# Tuning a nanobody against the thioredoxin-like protein YusE

A helix of YusE, a thioredoxin-like protein from Sporolactobacillaceae, presents a glutamate around which the starting nanobody gathers both basic and hydrophobic side chains. Every structure and outcome described here comes from computation rather than measurement.

Target sequence: MKDLSVEAYETMSEDGVVGLFFKTPFCGTCQLAEQLLNLTFQALDGKGTPTYMCRAGEWEEYLSEWRIESVPCLIFVKDGQVLEKLYAFESVTKLYQLYQHYQ

Starting nanobody: QVQLQESGGGLVQSGGSLRLSCAASRNDIIFKVMGWYRQAPGNQRELVASISDRGNIFYVDSVKGRFTISRDIAENTVYLQMNSLNPEDTAVYYCKGILRLSGRKYIYWGKGTQVTVSS

Backbone model:
């Protein structure tokens, strides 16, 4: 998962949905969620919505605007609008289905 | 020309409580977001909690349920109530304010206040 800055997001030329995964340093639950996402990306074999890692401390205004209350958090965004917001990373199977929906 | 000043740090025993305050030098502005960061020696500064002018609140996982952020808009002050402190909470705590004025973003940092939690 590539790290995405706020500046890079705001200058990004987007035609579709992107995934944004919010984490902080020293977050064990974020590490577990990231492991599940990596397994999901392997299962998707490069066909899933592009997903980026976002350091929550760099995104404070977006945390407020998108009403993100804690980490880990995965959102799907199109044209600046949140289509899906996920705090519970339950299984690879459920994450895989979620990524297929926004494909 | 806005200054942020933290207070309320100090030495406390494990399991104890502290309340941090951060006052802005002016009452005629409203920060879009105010927040608390902390930095332990050898670590990078990390977000702890934030609160927006609309009351949207964020906590990092390690403090959720123990820390409470609040603000008083009339006094232009943000607070951090820290309960059930443990030695891992030992750090310098910094106040941050984000101001939007005529579409421009201005970032202000306080000078920090030391919190030390002994076993």
């Amino acid at each position: 998962m590539k790290d995405l800055s706020v500046e890079a997001y705001e200058t990004m030329s987007e035609d579709g949905v992107v995934g944004l995964f919010f984490k902080t340093p020293f977050c064990g639950t974020c590490q577990l969620a990231e492991q599940l996402l990596n397994l999901t990306f392997q299962a998707l074999d490069g066909k899933g919505t592009p997903t980026y890692m976002c350091r929550a401390g760099e995104w404070e205004e977006y945390l407020s605007e998108w009403r993100i209350e804690s980490v880990p958090c995965l959102i799907f965004v199109k044209d600046g609008q949140v289509l899906e917001k996920l705090y519970a990373f339950e299984s690879v199977t459920k994450l895989y289905q979620l990524y297929q929906h926004y494909q | 020309q806005v200054q942020l000043q933290e207070s309320g740090g100090g030495l406390v025993q494990s399991g104890g409580s502290l309340r941090l305050s951060c006052a802005a030098s002016r009452n005629d502005i409203i920060f879009k977001v105010m927040g608390w960061y902390r930095q332990a020696p050898g670590n990078q500064r990390e977000l702890v909690a934030s609160i927006s002018d609309r009351g949207n609140i964020f906590y990092v996982d390690s403090v959720k349920g123990r820390f409470t952020i609040s603000r008083d808009i009339a006094e232009n002050t943000v607070y951090l109530q820290m309960n059930s402190l443990n030695p891992e909470d030992t750090a310098v705590y910094y106040c941050k304010g984000i101001l939007r004025l005529s579409g421009r973003k201005y970032i202000y940092w306080g000078k920090g206040t030391q919190v030390t939690v002994s076993s």

Numbering runs sequentially along each chain, without an antibody scheme. The glutamate is target E61, and it faces the binder's CDR3 together with its neighbor E60. The binder's CDR2 lies along target L63 to V71, while its framework reaches target F26, T29 and G57. Each design is made from the current lead and compared with it.

## I57V and F58Y

The I57V/F58Y design is built from the starting nanobody, and toward the target it is predicted to be a much weaker binder. In CDR2, I57 only grazes target I68 and E69, whereas F58 rests against target L63 and the stretch from I68 to V71. The variant has no reliable pose. A tyrosine hydroxyl may suit this partly hydrophobic patch poorly, but the mutations are not tested separately.

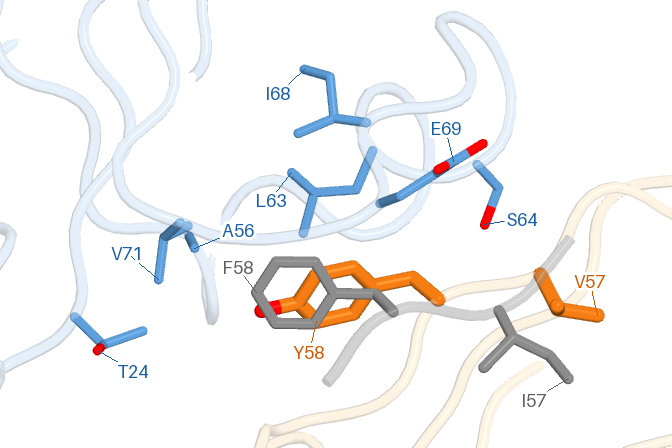
F58Y and I57V near target L63, I68, E69 and V71, with old side chains gray, new ones orange and target residues blue. Each close-up shows one of several predicted models, with close polar atoms joined by dashes; some don't hold up in repeat predictions, and the text doesn't count them.

## R100D

According to the prediction, the R100D design binds far worse than the current lead. R100, in CDR3, forms a salt bridge with target E61, and with aspartate the model cannot place the nanobody confidently. The likely cost is the lost bridge, compounded by a negative charge facing a glutamate.

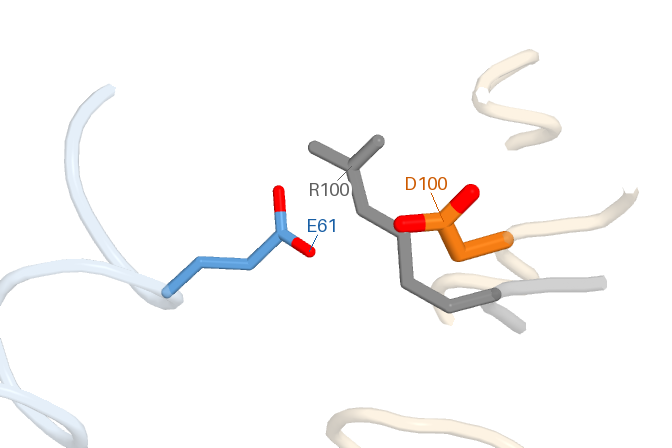
R100D beside target E61.

## F58T and K105Y

Here's the takeaway for F58T with K105Y: predicted binding holds about steady. Binder T58 keeps none of the phenylalanine's contacts. In CDR3, Y105 trades the lysine's salt bridge with target E61 for a hydrogen bond, packs against target Y62, E65 and W66, and bonds to target Q81 through its backbone. Gains may offset losses, but the pose is different, so this says little about either mutation in the original orientation. The lead is unchanged.

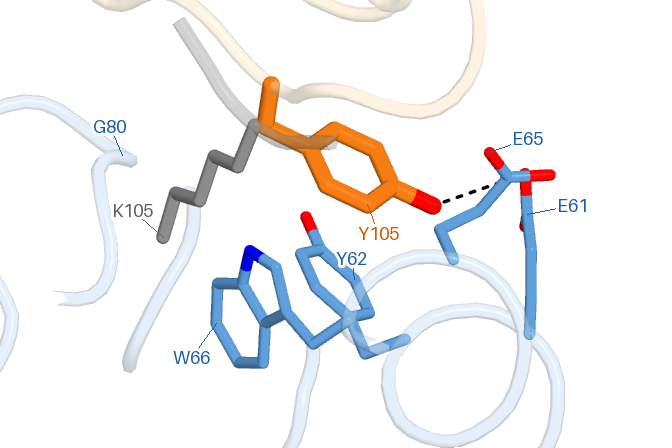
K105Y near target E61, Y62, E65 and W66, with the old binder laid onto the new pose.

## V33Y

If V33Y is introduced, the computed verdict is a severe impairment of binding. The small CDR1 valine sits against target E61, and the tyrosine variant finds no convincing pose. A large ring probably has too little room here.

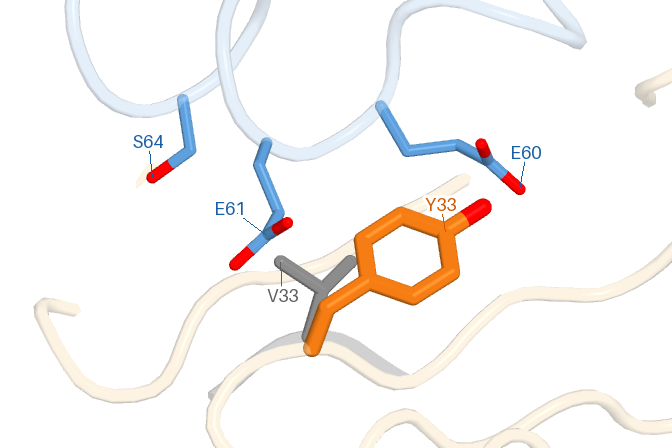
V33Y near target E60, E61 and S64, with the variant laid onto the earlier design's pose.

## K96H and I98S

Two mutations are made in CDR3, K96H and I98S, and the predicted outcome is a steep decline. K96 forms a salt bridge with target E60, and I98 lies across target E60 and E61. No dependable pose remains. Histidine is shorter than lysine and mostly uncharged, and serine offers little packing surface, so either could be responsible.

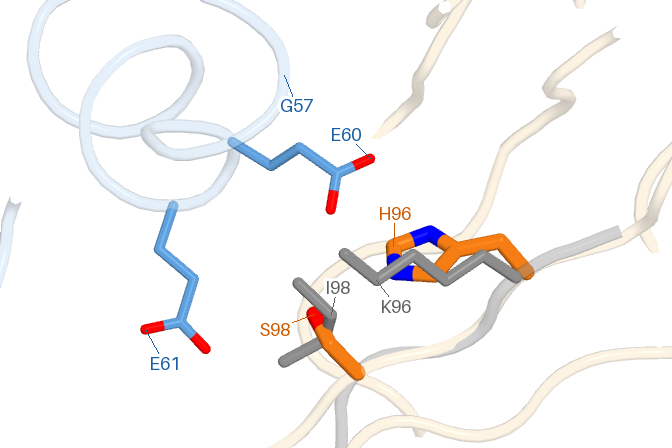
K96H and I98S near target G57, E60 and E61.

## F58L and Y59K

The outcome of F58L with Y59K is a predicted gain in binding. In CDR2, L58 retains the phenylalanine's contacts with target L63, I68, E69 and V71, giving up S70. K59 keeps the main-chain hydrogen bond to target E69 but loses the one to S70. The framework also shifts: binder E46 meets target P25, and binder L47 moves from target G57 to A56. Leucine may fit the patch more comfortably, though neither mutation can be credited alone. This design becomes the current lead.

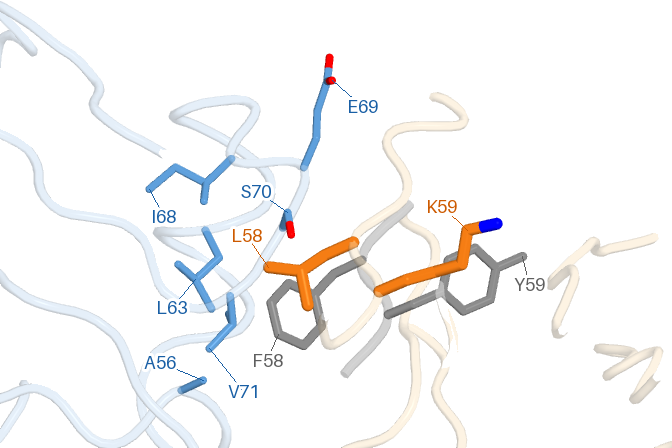
F58L and Y59K near target L63, I68, E69, S70 and V71.

## R100I

Built from the new lead, the R100I design is expected to be by far the weaker binder. The salt bridge to target E61 is gone, and no trustworthy pose emerges. Isoleucine is uncharged, so repulsion is not needed to explain a loss here: removing the arginine appears to be enough.

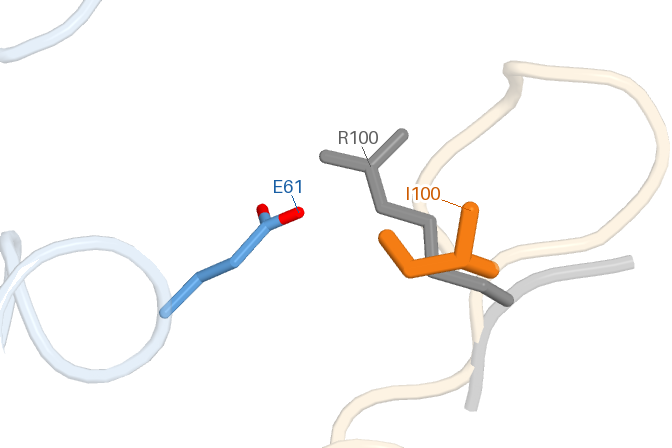
R100I beside target E61.

## R54N

The prediction has the R54N design binding better than the current lead. In CDR2, R54 forms a salt bridge with target E65 but also lies close to the positive target R67. N54 instead hydrogen-bonds to the side chain and backbone of target S64, packs against R67 and bonds to it through its own backbone. Binder N56 rearranges too, reaching the backbone of target I68. Relief from repulsion and the new hydrogen bonds seem to outweigh the lost bridge, and R54N is carried forward.

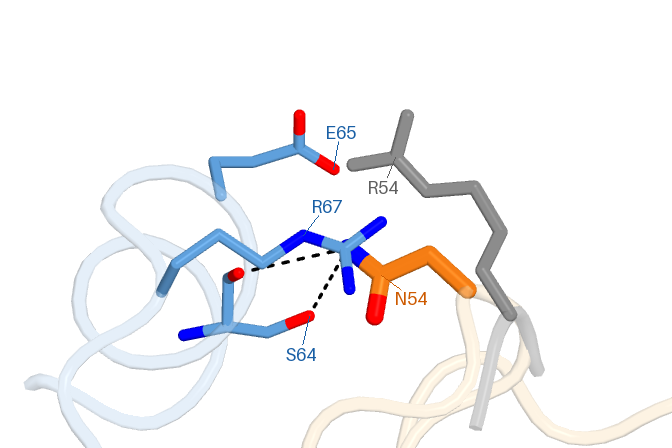
R54N among target S64, E65 and R67.

## N54G and K59Y

For N54G with K59Y, the takeaway is that modelled binding stays about level. Binder G54 loses the asparagine's hydrogen bonds and only brushes target R67, and the salt bridge from binder K32 to target E65 disappears. Meanwhile, binder Y59 pairs its backbone with target V71 as well as E69. A loss and a gain may be cancelling, and the lead stays.

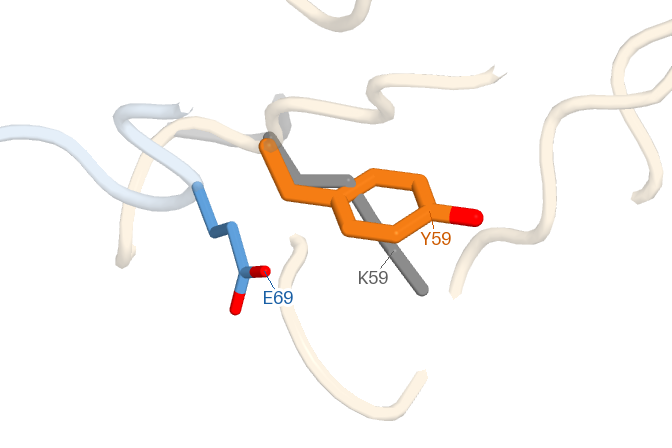
K59Y beside target E69.

## K96Y

With K96Y introduced, the predicted verdict is a major impairment. The binder's lysine both packs against target E60 and pairs with its charge, while the tyrosine variant has no credible pose. This single mutation suggests that E60 needs a flexible, positive partner, which also fits the histidine design.

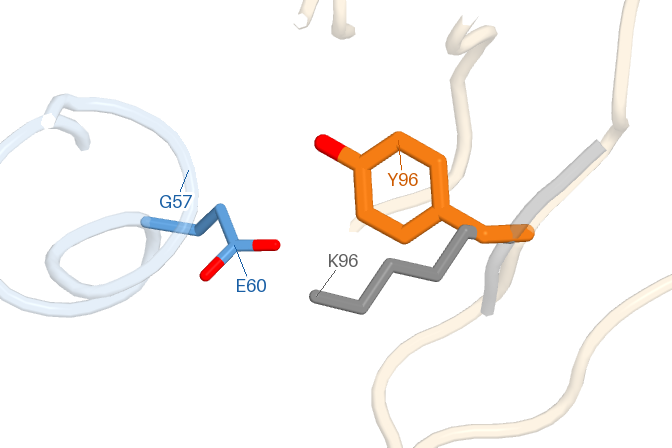
K96Y near target G57 and E60, with the variant laid onto the earlier design's pose.

## V33L and S52N

The binder receives V33L and S52N, and computed binding declines sharply. L33 touches target E60, as the valine does in the current lead. In CDR2, N52 merely rests on target S64, where serine makes a hydrogen bond, and binder N54 loses its bonds to target S64 and R67. The larger side chains may disturb this polar network, although their separate effects are unknown.

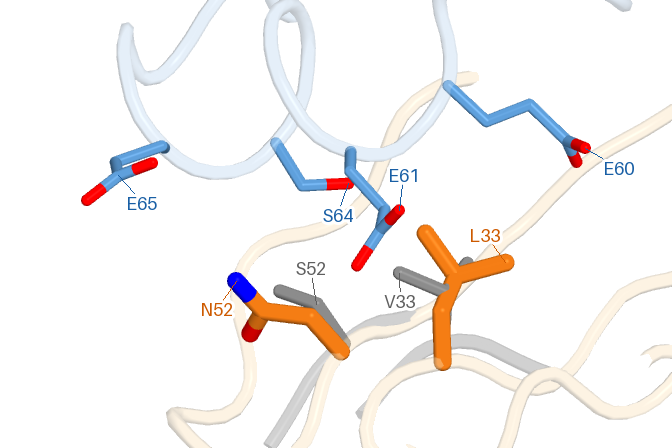
V33L and S52N near target E60, E61, S64 and E65.

## G55S and R100Y

The outcome of G55S with R100Y is a large predicted loss of binding. CDR2 position 55 hardly meets target R67 with either residue. Binder Y100 packs on target E61 and hydrogen-bonds to it, but cannot form a salt bridge, and binder V33 loses contact with target E60. The missing charge fits the other designs at position 100, though replacing a flexible glycine could also contribute.

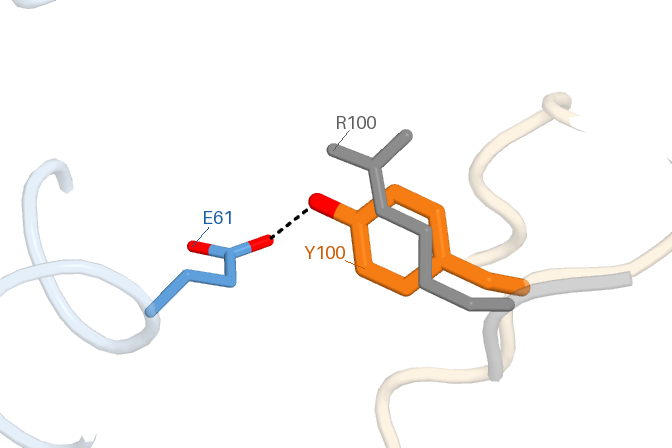
R100Y beside target E61.

## K59Y and I98L

The K59Y/I98L design, built from the current lead, is predicted to be the stronger binder. Binder Y59 again adds a backbone pairing with target V71. L98 packs on target E61 alone, where isoleucine also reaches E60. Binder R100 now packs against E61 too, binder Q44 meets target F26, and binder K105 loses its salt bridge to E61. The extra backbone pairing is a plausible source of the gain, but I98L may share in it. Both mutations enter the lead.

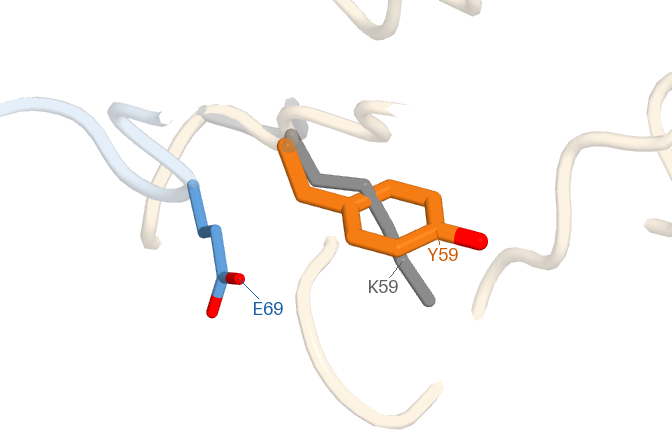
K59Y next to target E69.

## I57L

According to the prediction, the I57L design binds much like the current lead. Either side chain only skims target I68 and E69, which probably explains the tolerance. Binder Y59 gains a backbone bond to target S70 while binder N56 stops packing on target S64. The lead keeps I57.

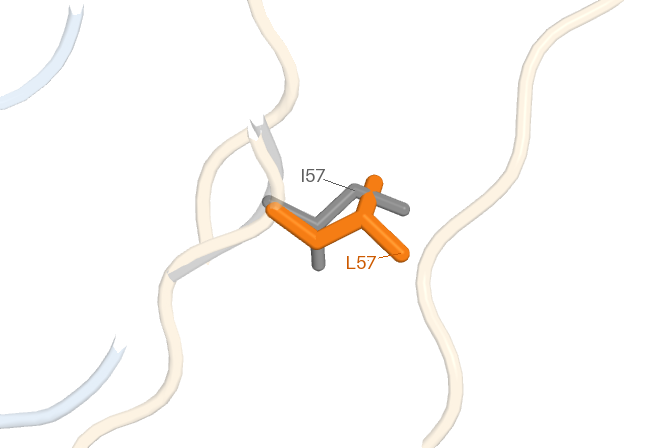
I57L, with no target residue close enough to be drawn.

## I57T and L58Y

Here's the takeaway for I57T with L58Y: predicted binding deteriorates badly. Binder L58 covers target L63, I68, E69 and V71, and the variant cannot be posed with confidence. Both designs with tyrosine at 58 fare this way, suggesting that the patch disfavors a large ring with a polar tip. Both also shorten residue 57, however, so tyrosine's role is not isolated.

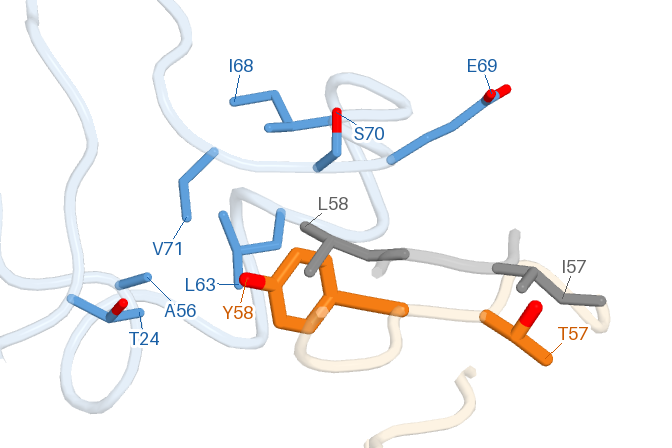
L58Y and I57T near target L63, I68, E69 and V71.

## N54K

If N54K is introduced, the modelled verdict is impaired binding. The binder's lysine makes no lasting target contact, forfeiting the asparagine's bonds to target S64 and R67. Binder N56 also loses its bond to the backbone of target L63. As with arginine, a long, positive side chain seems a poor neighbor for R67.

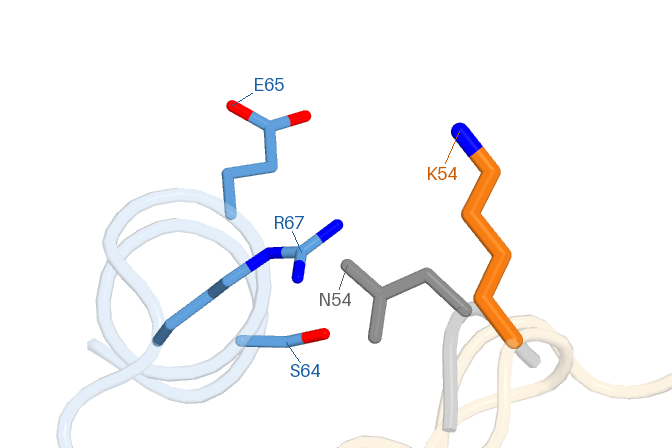
N54K among target S64, E65 and R67.

## N54G and S102T

The mutations N54G and S102T are made, and the expected outcome is a decline. CDR3 position 102 has no persistent target contact with either residue. Binder G54 again gives up the asparagine's hydrogen bonds, and binder N56 loses its bond to target L63. Glycine is the likelier cause, consistent with K59Y having offset it earlier.

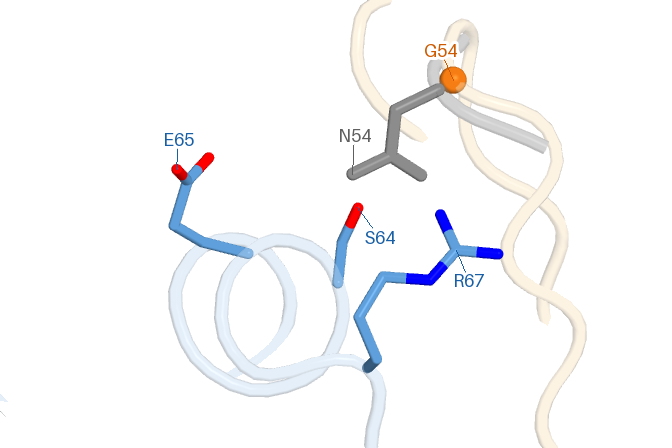
N54G among target S64, E65 and R67.

## The best design

The best design is the lead produced by K59Y and I98L. It differs from the start by R54N, F58L and I98L, with position 59 back to tyrosine. It is predicted to bind far better than the start, and its modelled interface is confident.

Final nanobody: QVQLQESGGGLVQSGGSLRLSCAASRNDIIFKVMGWYRQAPGNQRELVASISDNGNILYVDSVKGRFTISRDIAENTVYLQMNSLNPEDTAVYYCKGLLRLSGRKYIYWGKGTQVTVSS

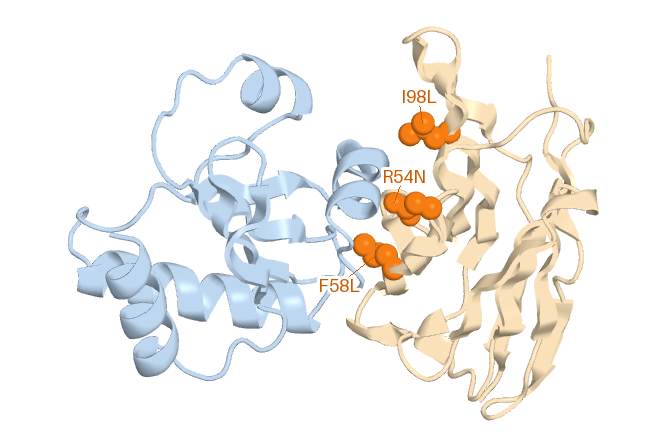
The final complex, with the target pale blue, the binder pale orange and side chains that differ from the start as orange spheres.

## What YusE wants from a binder

At target E60 and E61, the predictions favor long, positive partners, binder K96 and R100, flanked by a small V33 and an aliphatic residue at 98. Around target S64 and R67, they favor compact, neutral hydrogen-bonding residues: S52, N54 and N56. For the patch formed by target L63, I68 and V71, they favor leucine at binder 58, beside a Y59 whose backbone pairs with target E69 and V71. Framework contacts with target F26, T29, A56 and G57 complete the interface.

The predictions argue against removing the charge at binder 96 or 100, placing a bulky ring at 33, or putting a positive residue at 54. With less certainty, since these come in paired mutations, they also disfavor tyrosine at 58, glycine at 54 and a larger side chain at 52.